Substitutions in a nanobody directed at a Holdemanella GGDEF domain

The binder covers a largely hydrophobic surface of a GGDEF domain-containing protein from Holdemanella, where a helix lies beside several strands and adjoining loops. All structures and effects described here are predicted by modelling, and none has been tested experimentally.

Target sequence: MTNVSVKPKLNNKEHCCFLILDVDAFKSVNDNYGHAAGDKVLENLGLLFKNHFRQSDIVGRIGGDEFIILIQDENIAESRIQSLLQKVNELKIEELKDFKLSIRIGIAFAPKDGTTFMELYRHADQALYQTKRTGKNNYKICKNDEI

Starting nanobody: QVQLQESGGGLVMTGGSLRLSCAVSGRSADSYIFAWFRQAPGKEREFVSGMVFFADLTYSADSVKDRFTISRDKTKNTVYLQMNSLKPEDTAVYYCAAVDIEEAKVTSEAEEFDYWGQGTQVTVSS

The two are predicted to dock like this:
Amino acid sequence: MTNVSVKPKLNNKEHCCFLILDVDAFKSVNDNYGHAAGDKVLENLGLLFKNHFRQSDIVGRIGGDEFIILIQDENIAESRIQSLLQKVNELKIEELKDFKLSIRIGIAFAPKDGTTFMELYRHADQALYQTKRTGKNNYKICKNDEI
Amino acid sequence: QVQLQESGGGLVMTGGSLRLSCAVSGRSADSYIFAWFRQAPGKEREFVSGMVFFADLTYSADSVKDRFTISRDKTKNTVYLQMNSLKPEDTAVYYCAAVDIEEAKVTSEAEEFDYWGQGTQVTVSS
Repeated sequence: MTNVSVKPKLNNKEHCCFLILDVDAFKSVNDNYGHAAGDKVLENLGLLFKNHFRQSDIVGRIGGDEFIILIQDENIAESRIQSLLQKVNELKIEELKDFKLSIRIGIAFAPKDGTTFMELYRHADQALYQTKRTGKNNYKICKNDEI
Repeated sequence: QVQLQESGGGLVMTGGSLRLSCAVSGRSADSYIFAWFRQAPGKEREFVSGMVFFADLTYSADSVKDRFTISRDKTKNTVYLQMNSLKPEDTAVYYCAAVDIEEAKVTSEAEEFDYWGQGTQVTVSS
């Protein structure tokens, strides 16, 4: 008796959406409002992301101001992304007074953009980098239509 | 080559808590996805909780997600399993396992973990 087949539960579907997010102007938040205010921003965003997505979806933080979200669906509706951006814009943190928070998002899809964690991470990170060329409070989907 | 050593098992009363440790050596834990598995006598080994170490990204079996928490300490190169509200049915040998993140699939196919510790016994008495 040798067959013990055990499946990890990182993702139990053949498809997923892989998101990398960062906080716009986070260095400026720390510089203008202090390190404690920056920590509050990250704490509030973590809760917001966990509440915005299903329990089966996975939310993690890489460090600094970057987050990873893995959604166990083949697609994510643009309205859901826009809702997330709006919720971040509406987030009220006393230490920031009237400063409006925003985020940028890079998105990749499995299996189209890769099947391993690192393949998806690299593609989503590339898409996130491209958002920084077009402004704040925005998202990009990985463009991988040649290969 | 990465090596995994579990510790922290023992005897505990129903309703009690334990924290298991998985000390990672030979390689940086940042390069791996880790998981805890458990095996009760005469039963199949089953998934408990897992994490992508560098990203602090965690996931757990539905049966334990409200009671068990996987975590890490980057400085100590160590993965933990905090087990609360323990029940007799949690009695098992608990194993730490790892797979290279470059080879870890996120699609729904089963992923085999390549590296395993020797296990630590957890016994929950009534």

Numbering is sequential along each chain, not by an antibody scheme. Initially, the nanobody's CDR2 loop rests on target strand residues around Ile58 and reaches Phe117 on the helix, while CDR3 meets target Phe117, Met118 and Arg122. Every substitution is in the binder, and each mutant is compared with the template, the best design so far.

In the Leu57→Glu, Glu111→Leu mutant, predicted recognition of the target is far poorer than in the template. No reliable binding mode emerges. Leu57 in CDR2 normally lies against target Ile58, Gly60 and Ile68, and Glu111 in CDR3 against target Pro8. A charge on the nonpolar strand surface is plausibly costly, although the two effects cannot be separated.

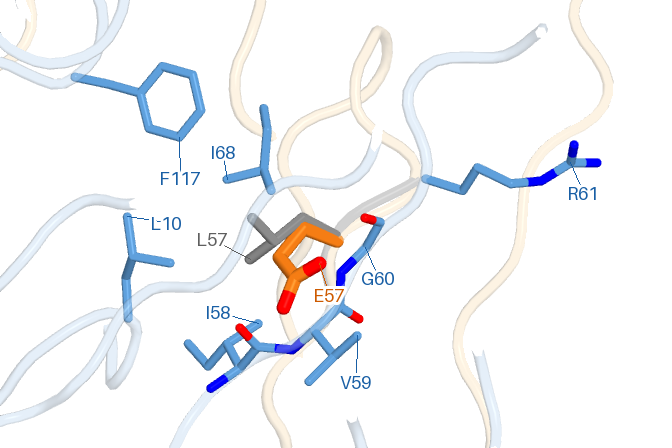
Leu57→Glu overlaid on the earlier pose near target Ile58, Gly60 and Ile68, with the old side chain gray, the new one orange and target residues blue. Only one of the repeated predictions is pictured each time, with dashes for its possible hydrogen bonds; a bond that most other predictions lack is treated as absent in the text.

Against the target, the Glu102→Ser, Glu111→Arg mutant is predicted to perform far worse than the template. Its placement is also uncertain. Glu102 in CDR3 ordinarily touches target Met118 and forms a salt bridge with target Arg122, which serine cannot replace.

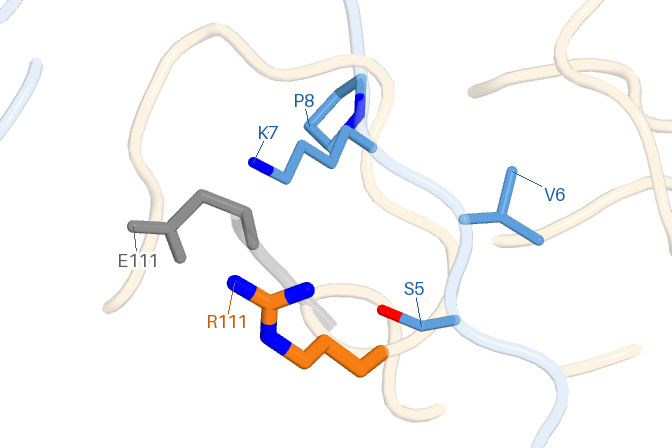
Glu111→Arg overlaid on the earlier pose near target Lys7 and Pro8.

The Leu57→Tyr, Tyr59→Arg mutant, set against the template, is a much weaker predicted binder. The model cannot place it with confidence. Both original CDR2 residues rest on target Ile58, and larger or more polar replacements may fit this patch poorly.

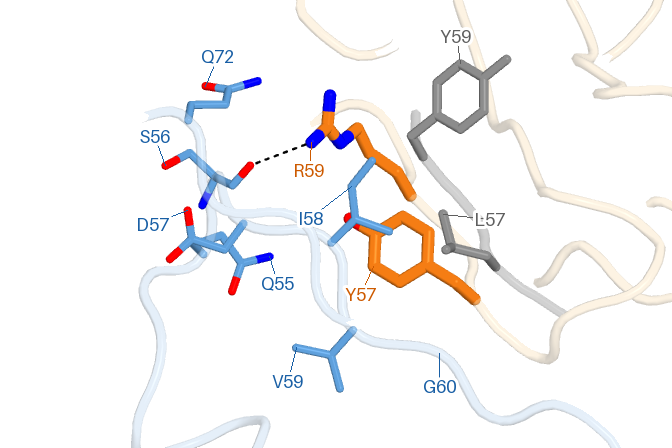
Leu57→Tyr and Tyr59→Arg near target Asp57, Ile58 and Val59.

With Glu111→Arg alone, modelled recognition is poorer than in the template. Arginine keeps the contact with target Pro8 and adds a hydrogen bond to its backbone, so the contacts do not explain the decline. The larger loss when Glu102→Ser accompanies it suggests that Glu102 matters.

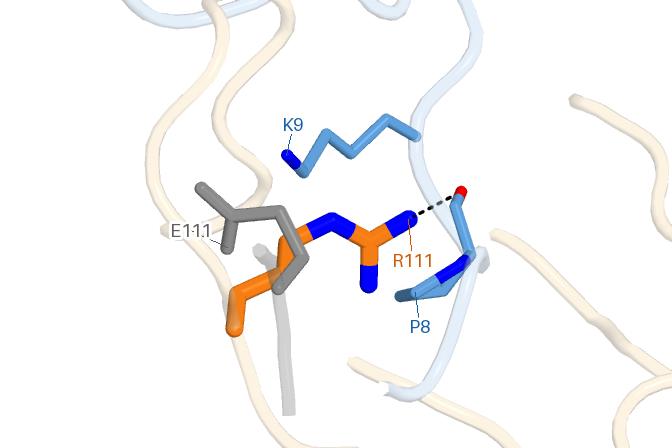
Glu111→Arg beside target Pro8 and Lys9.

The Glu103→Lys, Lys105→Leu mutant is predicted to perform better than the template. In CDR3, Lys105 only grazes target Thr115 and Thr116, whereas leucine packs against target Thr116, Phe117 and Leu120. Position 103 goes from no stable contact to brushing target Thr116. The binder shifts, losing the contact between its Phe47 and target Pro8, while its Ile101 gains a backbone hydrogen bond with target Met118. Hydrophobic packing at 105 is a likely contributor, but neither substitution is isolated. Both are carried forward.

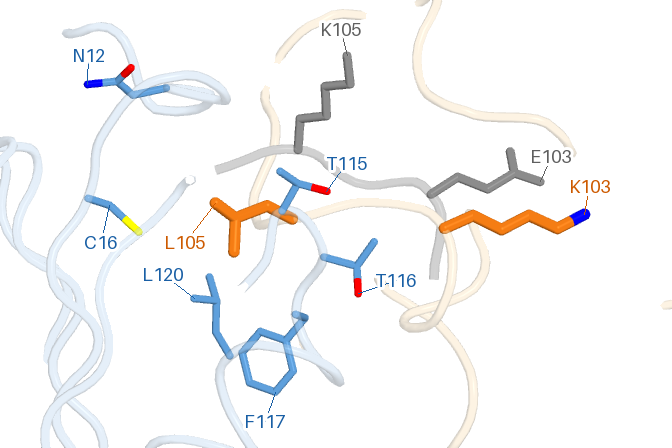
Lys105→Leu and Glu103→Lys near target Thr116, Phe117 and Leu120.

The Phe54→Ile mutant is a stronger predicted binder than the template. The CDR2 phenylalanine touches target Phe117, Met118 and Tyr121, and isoleucine retains only Phe117. In the adjusted pose, however, binder Ala55 forms a backbone hydrogen bond with target Arg61, and binder Ile101 packs on target Phe117. The smaller side chain may let the loop settle against the strand. Ile54 joins the template.

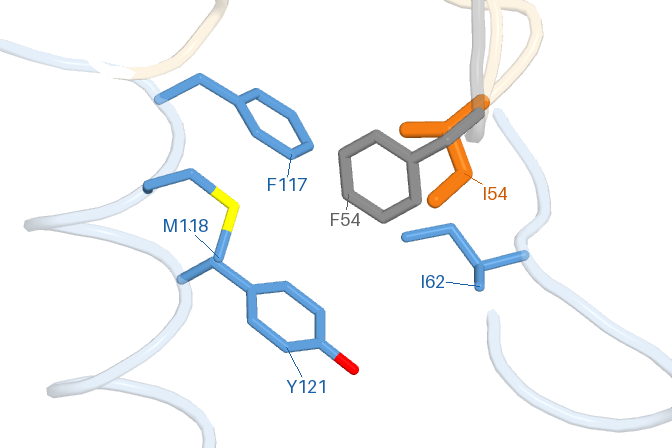
Phe54→Ile beside target Phe117, Met118 and Tyr121.

In the Leu57→Met, Thr58→Lys mutant, predicted recognition improves over the template. Methionine keeps target Ile58 and Ile68 and exchanges Val59, Gly60 and Leu70 for Phe117. Binder position 58 barely reaches the target either way, and binder Tyr59 regains a contact with target Ile58. A flexible nonpolar chain may suit the space between strands and helix, though the pair shares the credit. Both substitutions are retained.

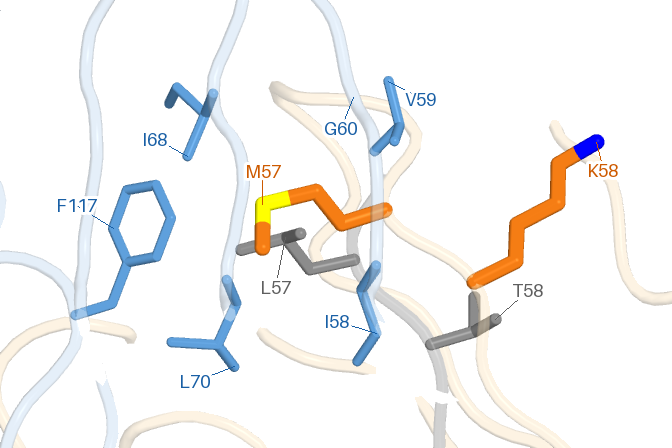
Leu57→Met and Thr58→Lys near target Ile58, Ile68 and Phe117.

Against the target, the Leu105→Tyr mutant is expected to perform worse than the template. Leucine by now occupies a pocket of target Phe18, Leu70, Thr116, Phe117 and Leu120. Tyrosine loses Phe18 but reaches target Cys16, Ala110 and Thr115 and hydrogen-bonds to the target Glu14 backbone. Binder Ile54 leaves target Phe117, suggesting that the ring fits only by displacing the binder.

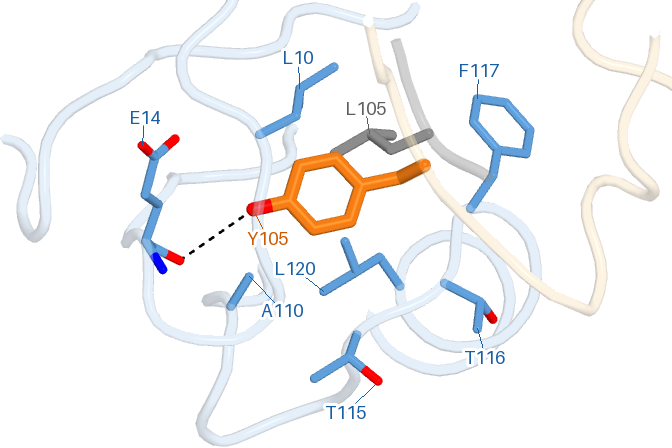
Leu105→Tyr among target Glu14, Thr116, Phe117 and Leu120.

The Asp56→Glu mutant is roughly equivalent to the template in predicted binding. Either acidic side chain in CDR2 only skims target Val59 and Gly60, so the extra length probably matters little. Asp56 stays.

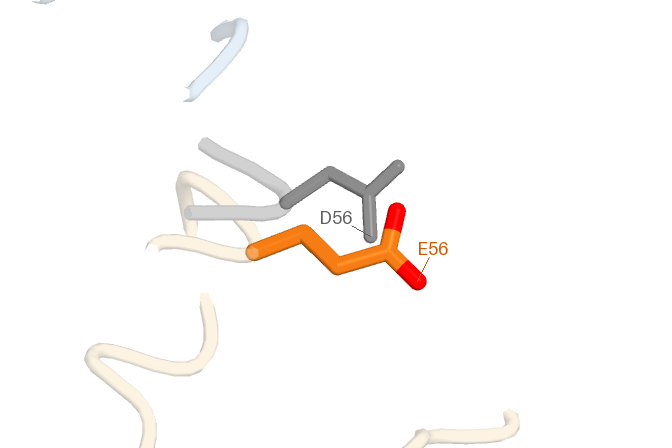
Asp56→Glu, with no target residue close enough to be drawn.

In the Ser108→Gln mutant, modelled recognition is about equal to that of the template. Neither residue at this CDR3 position makes a lasting contact with the target, and serine is kept.

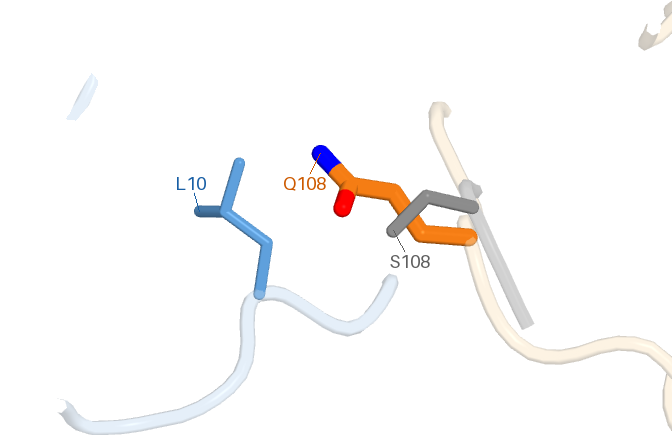
Ser108→Gln near target Leu10.

The Ala55→Leu, Glu102→Ser mutant is predicted to perform far worse than the template. Leu55 adds target Phe117 and Tyr121 to alanine's Ile62 contact but loses the backbone hydrogen bond with target Arg61. Ser102 still touches target Met118 but gives up the Arg122 salt bridge. Binder Ile101 also loses its backbone bond to target Phe117. The added packing apparently cannot offset these polar losses.

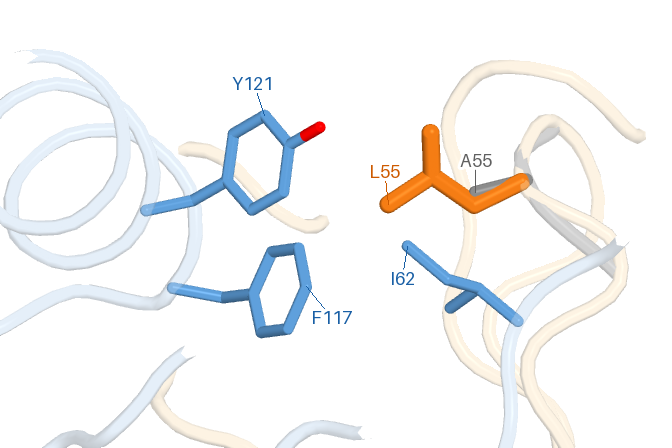
Ala55→Leu near target Ile62, Phe117 and Tyr121, with the old binder overlaid on the new pose.

The Val106→Pro mutant, set against the template, is a comparable predicted binder. Proline preserves this CDR3 position's packing on target Ile58 and Leu70, although binder Leu105 slips away from target Phe18 and Leu70. Either compact nonpolar residue seems adequate, and valine remains.

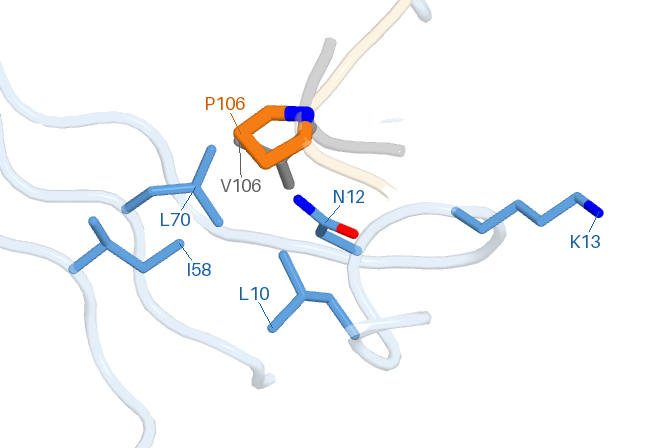
Val106→Pro near target Ile58 and Leu70.

In the Ala104→Ser mutant, predicted recognition roughly matches that of the template. This CDR3 residue hydrogen-bonds to target Phe117 backbone to backbone, and the small serine preserves that bond. Alanine is retained.

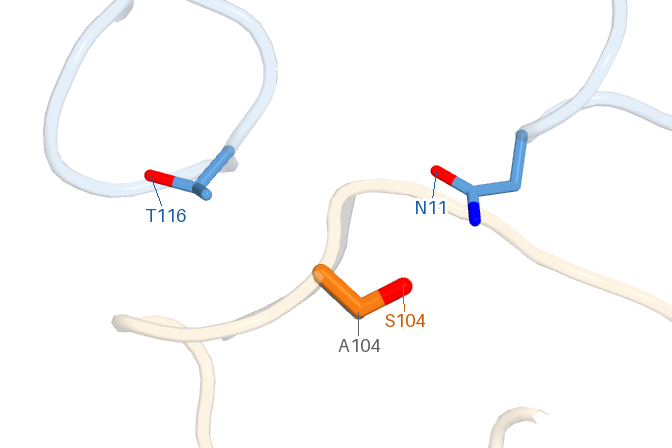
Ala104→Ser near target Asn11 and Thr116.

Against the target, the Ile54→Glu, Tyr59→Ile mutant is expected to perform far worse than the template. Position 54 moves from target Phe117 to Ile62, while position 59 stays on target Ile58. A carboxylate in these nonpolar surroundings is a plausible cause, but loss of the tyrosine ring may contribute.

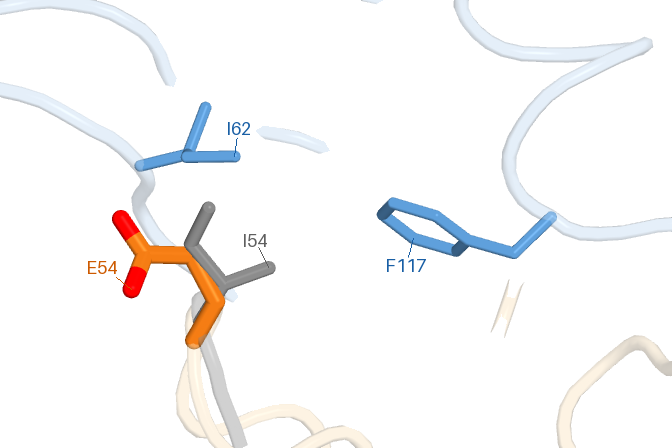
Ile54→Glu near target Ile62 and Phe117.

The Ala55→Phe, Tyr59→Phe mutant is a much weaker predicted binder than the template. Phe59 keeps the contact with target Ile58. Phe55 spreads across target Ile62, Ile68, Phe117 and Tyr121, but the Arg61 backbone bond disappears, and binder Ile54 and Ile101 both leave target Phe117. The resemblance to the Leu55 mutant suggests that bulk here pries the loops away, though neither mutant changes position 55 alone.

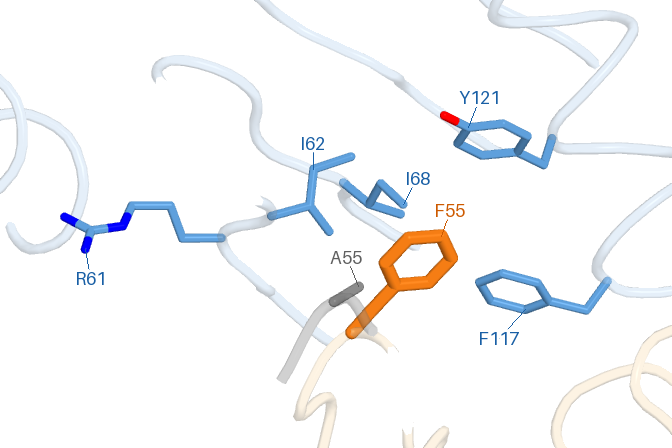
Ala55→Phe among target Arg61, Ile62, Ile68, Phe117 and Tyr121.

In the Ala104→Leu mutant, modelled recognition is poorer than in the template. The backbone bond to target Phe117 persists, and leucine adds a contact with target Asn12 as the pose shifts. Since serine is tolerated, size or the polar neighbor may be the difficulty.

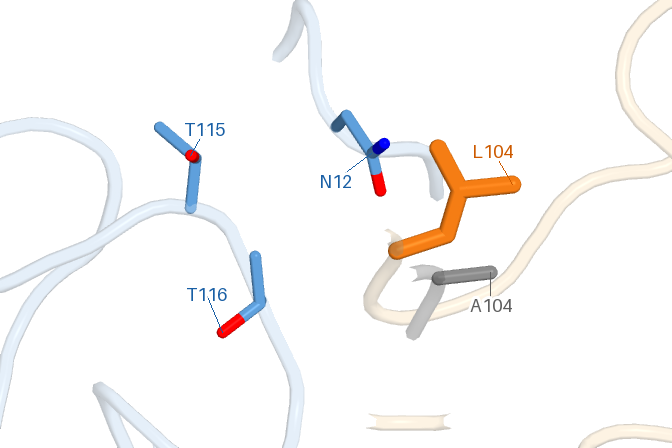
Ala104→Leu near target Asn12, Thr115 and Thr116.

The Val52→Met mutant is predicted to perform worse than the template. Both side chains pack on target Phe117 from CDR2, and binder Met57 gains a contact with target Gly60. The contacts offer no clear reason for the decline.

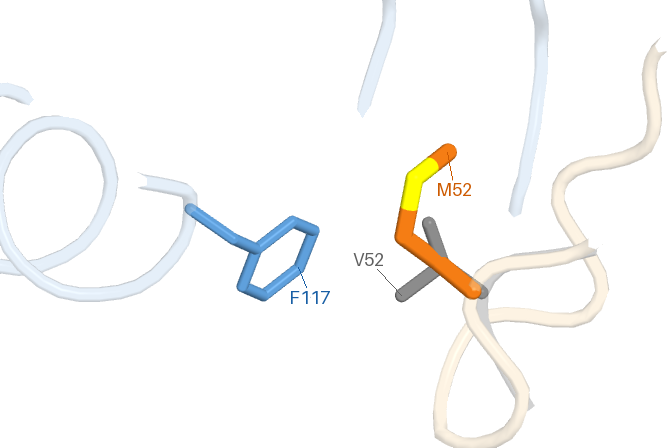
Val52→Met beside target Phe117.

The Ile101→Arg, Leu105→Ser mutant, set against the template, is a far weaker predicted binder. Arg101 still packs on target Phe117 and Met118 but keeps its backbone bond only with Met118. Ser105 touches just target Thr116, and binder Ile54 leaves target Phe117. The vacated hydrophobic pocket probably contributes, although the arginine may also be unfavorable.

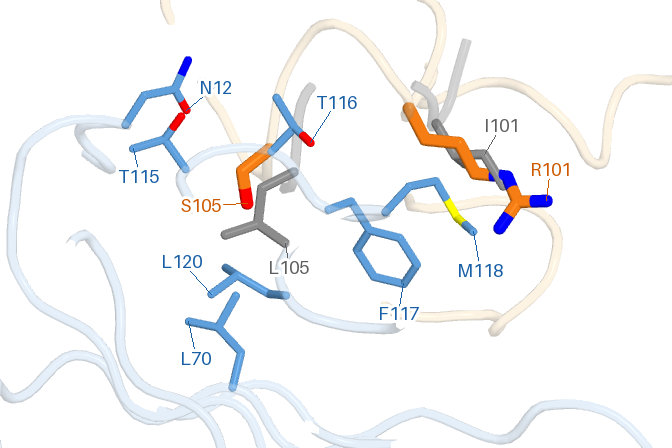
Leu105→Ser and Ile101→Arg near target Leu70, Phe117, Met118 and Leu120.

The best design overall carries Phe54→Ile, Leu57→Met, Thr58→Lys, Glu103→Lys and Lys105→Leu. Its predicted binding is far better than that of the starting nanobody, and its interface is modelled with confidence.

Final nanobody: QVQLQESGGGLVMTGGSLRLSCAVSGRSADSYIFAWFRQAPGKEREFVSGMVFIADMKYSADSVKDRFTISRDKTKNTVYLQMNSLKPEDTAVYYCAAVDIEKALVTSEAEEFDYWGQGTQVTVSS

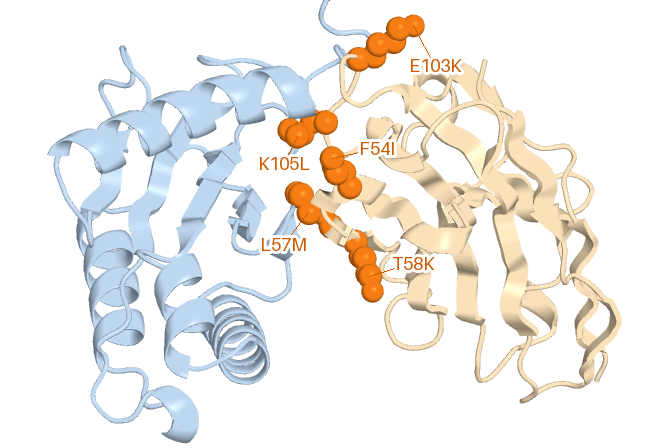
The final complex, with the target pale blue, the binder pale orange and side chains that differ from the start as orange spheres.

The predictions favor a binder that surrounds target Phe117 with moderately sized nonpolar side chains: Val52, Ile54, Met57, Ile101 and Leu105, the last also filling the pocket by target Phe18, Leu70 and Leu120. Tyr59 and valine or proline at 106 cover target Ile58. Small residues are favored where the backbones meet, with Ala55 at target Arg61 and alanine or serine at 104 at target Phe117, beside the backbone bonds of Ile101. At the edge, acidic Glu102 and Glu112 pair with target Arg122 and Lys7, while binder positions 56 and 108 tolerate the changes tried.

The predictions disfavor greater bulk at binder positions 52, 104 and 105, even when it adds contacts, and arginine at 111. On the less certain evidence of paired substitutions, they also argue against large residues at 55, acidic residues at 54 or 57, and serine at 102 or 105.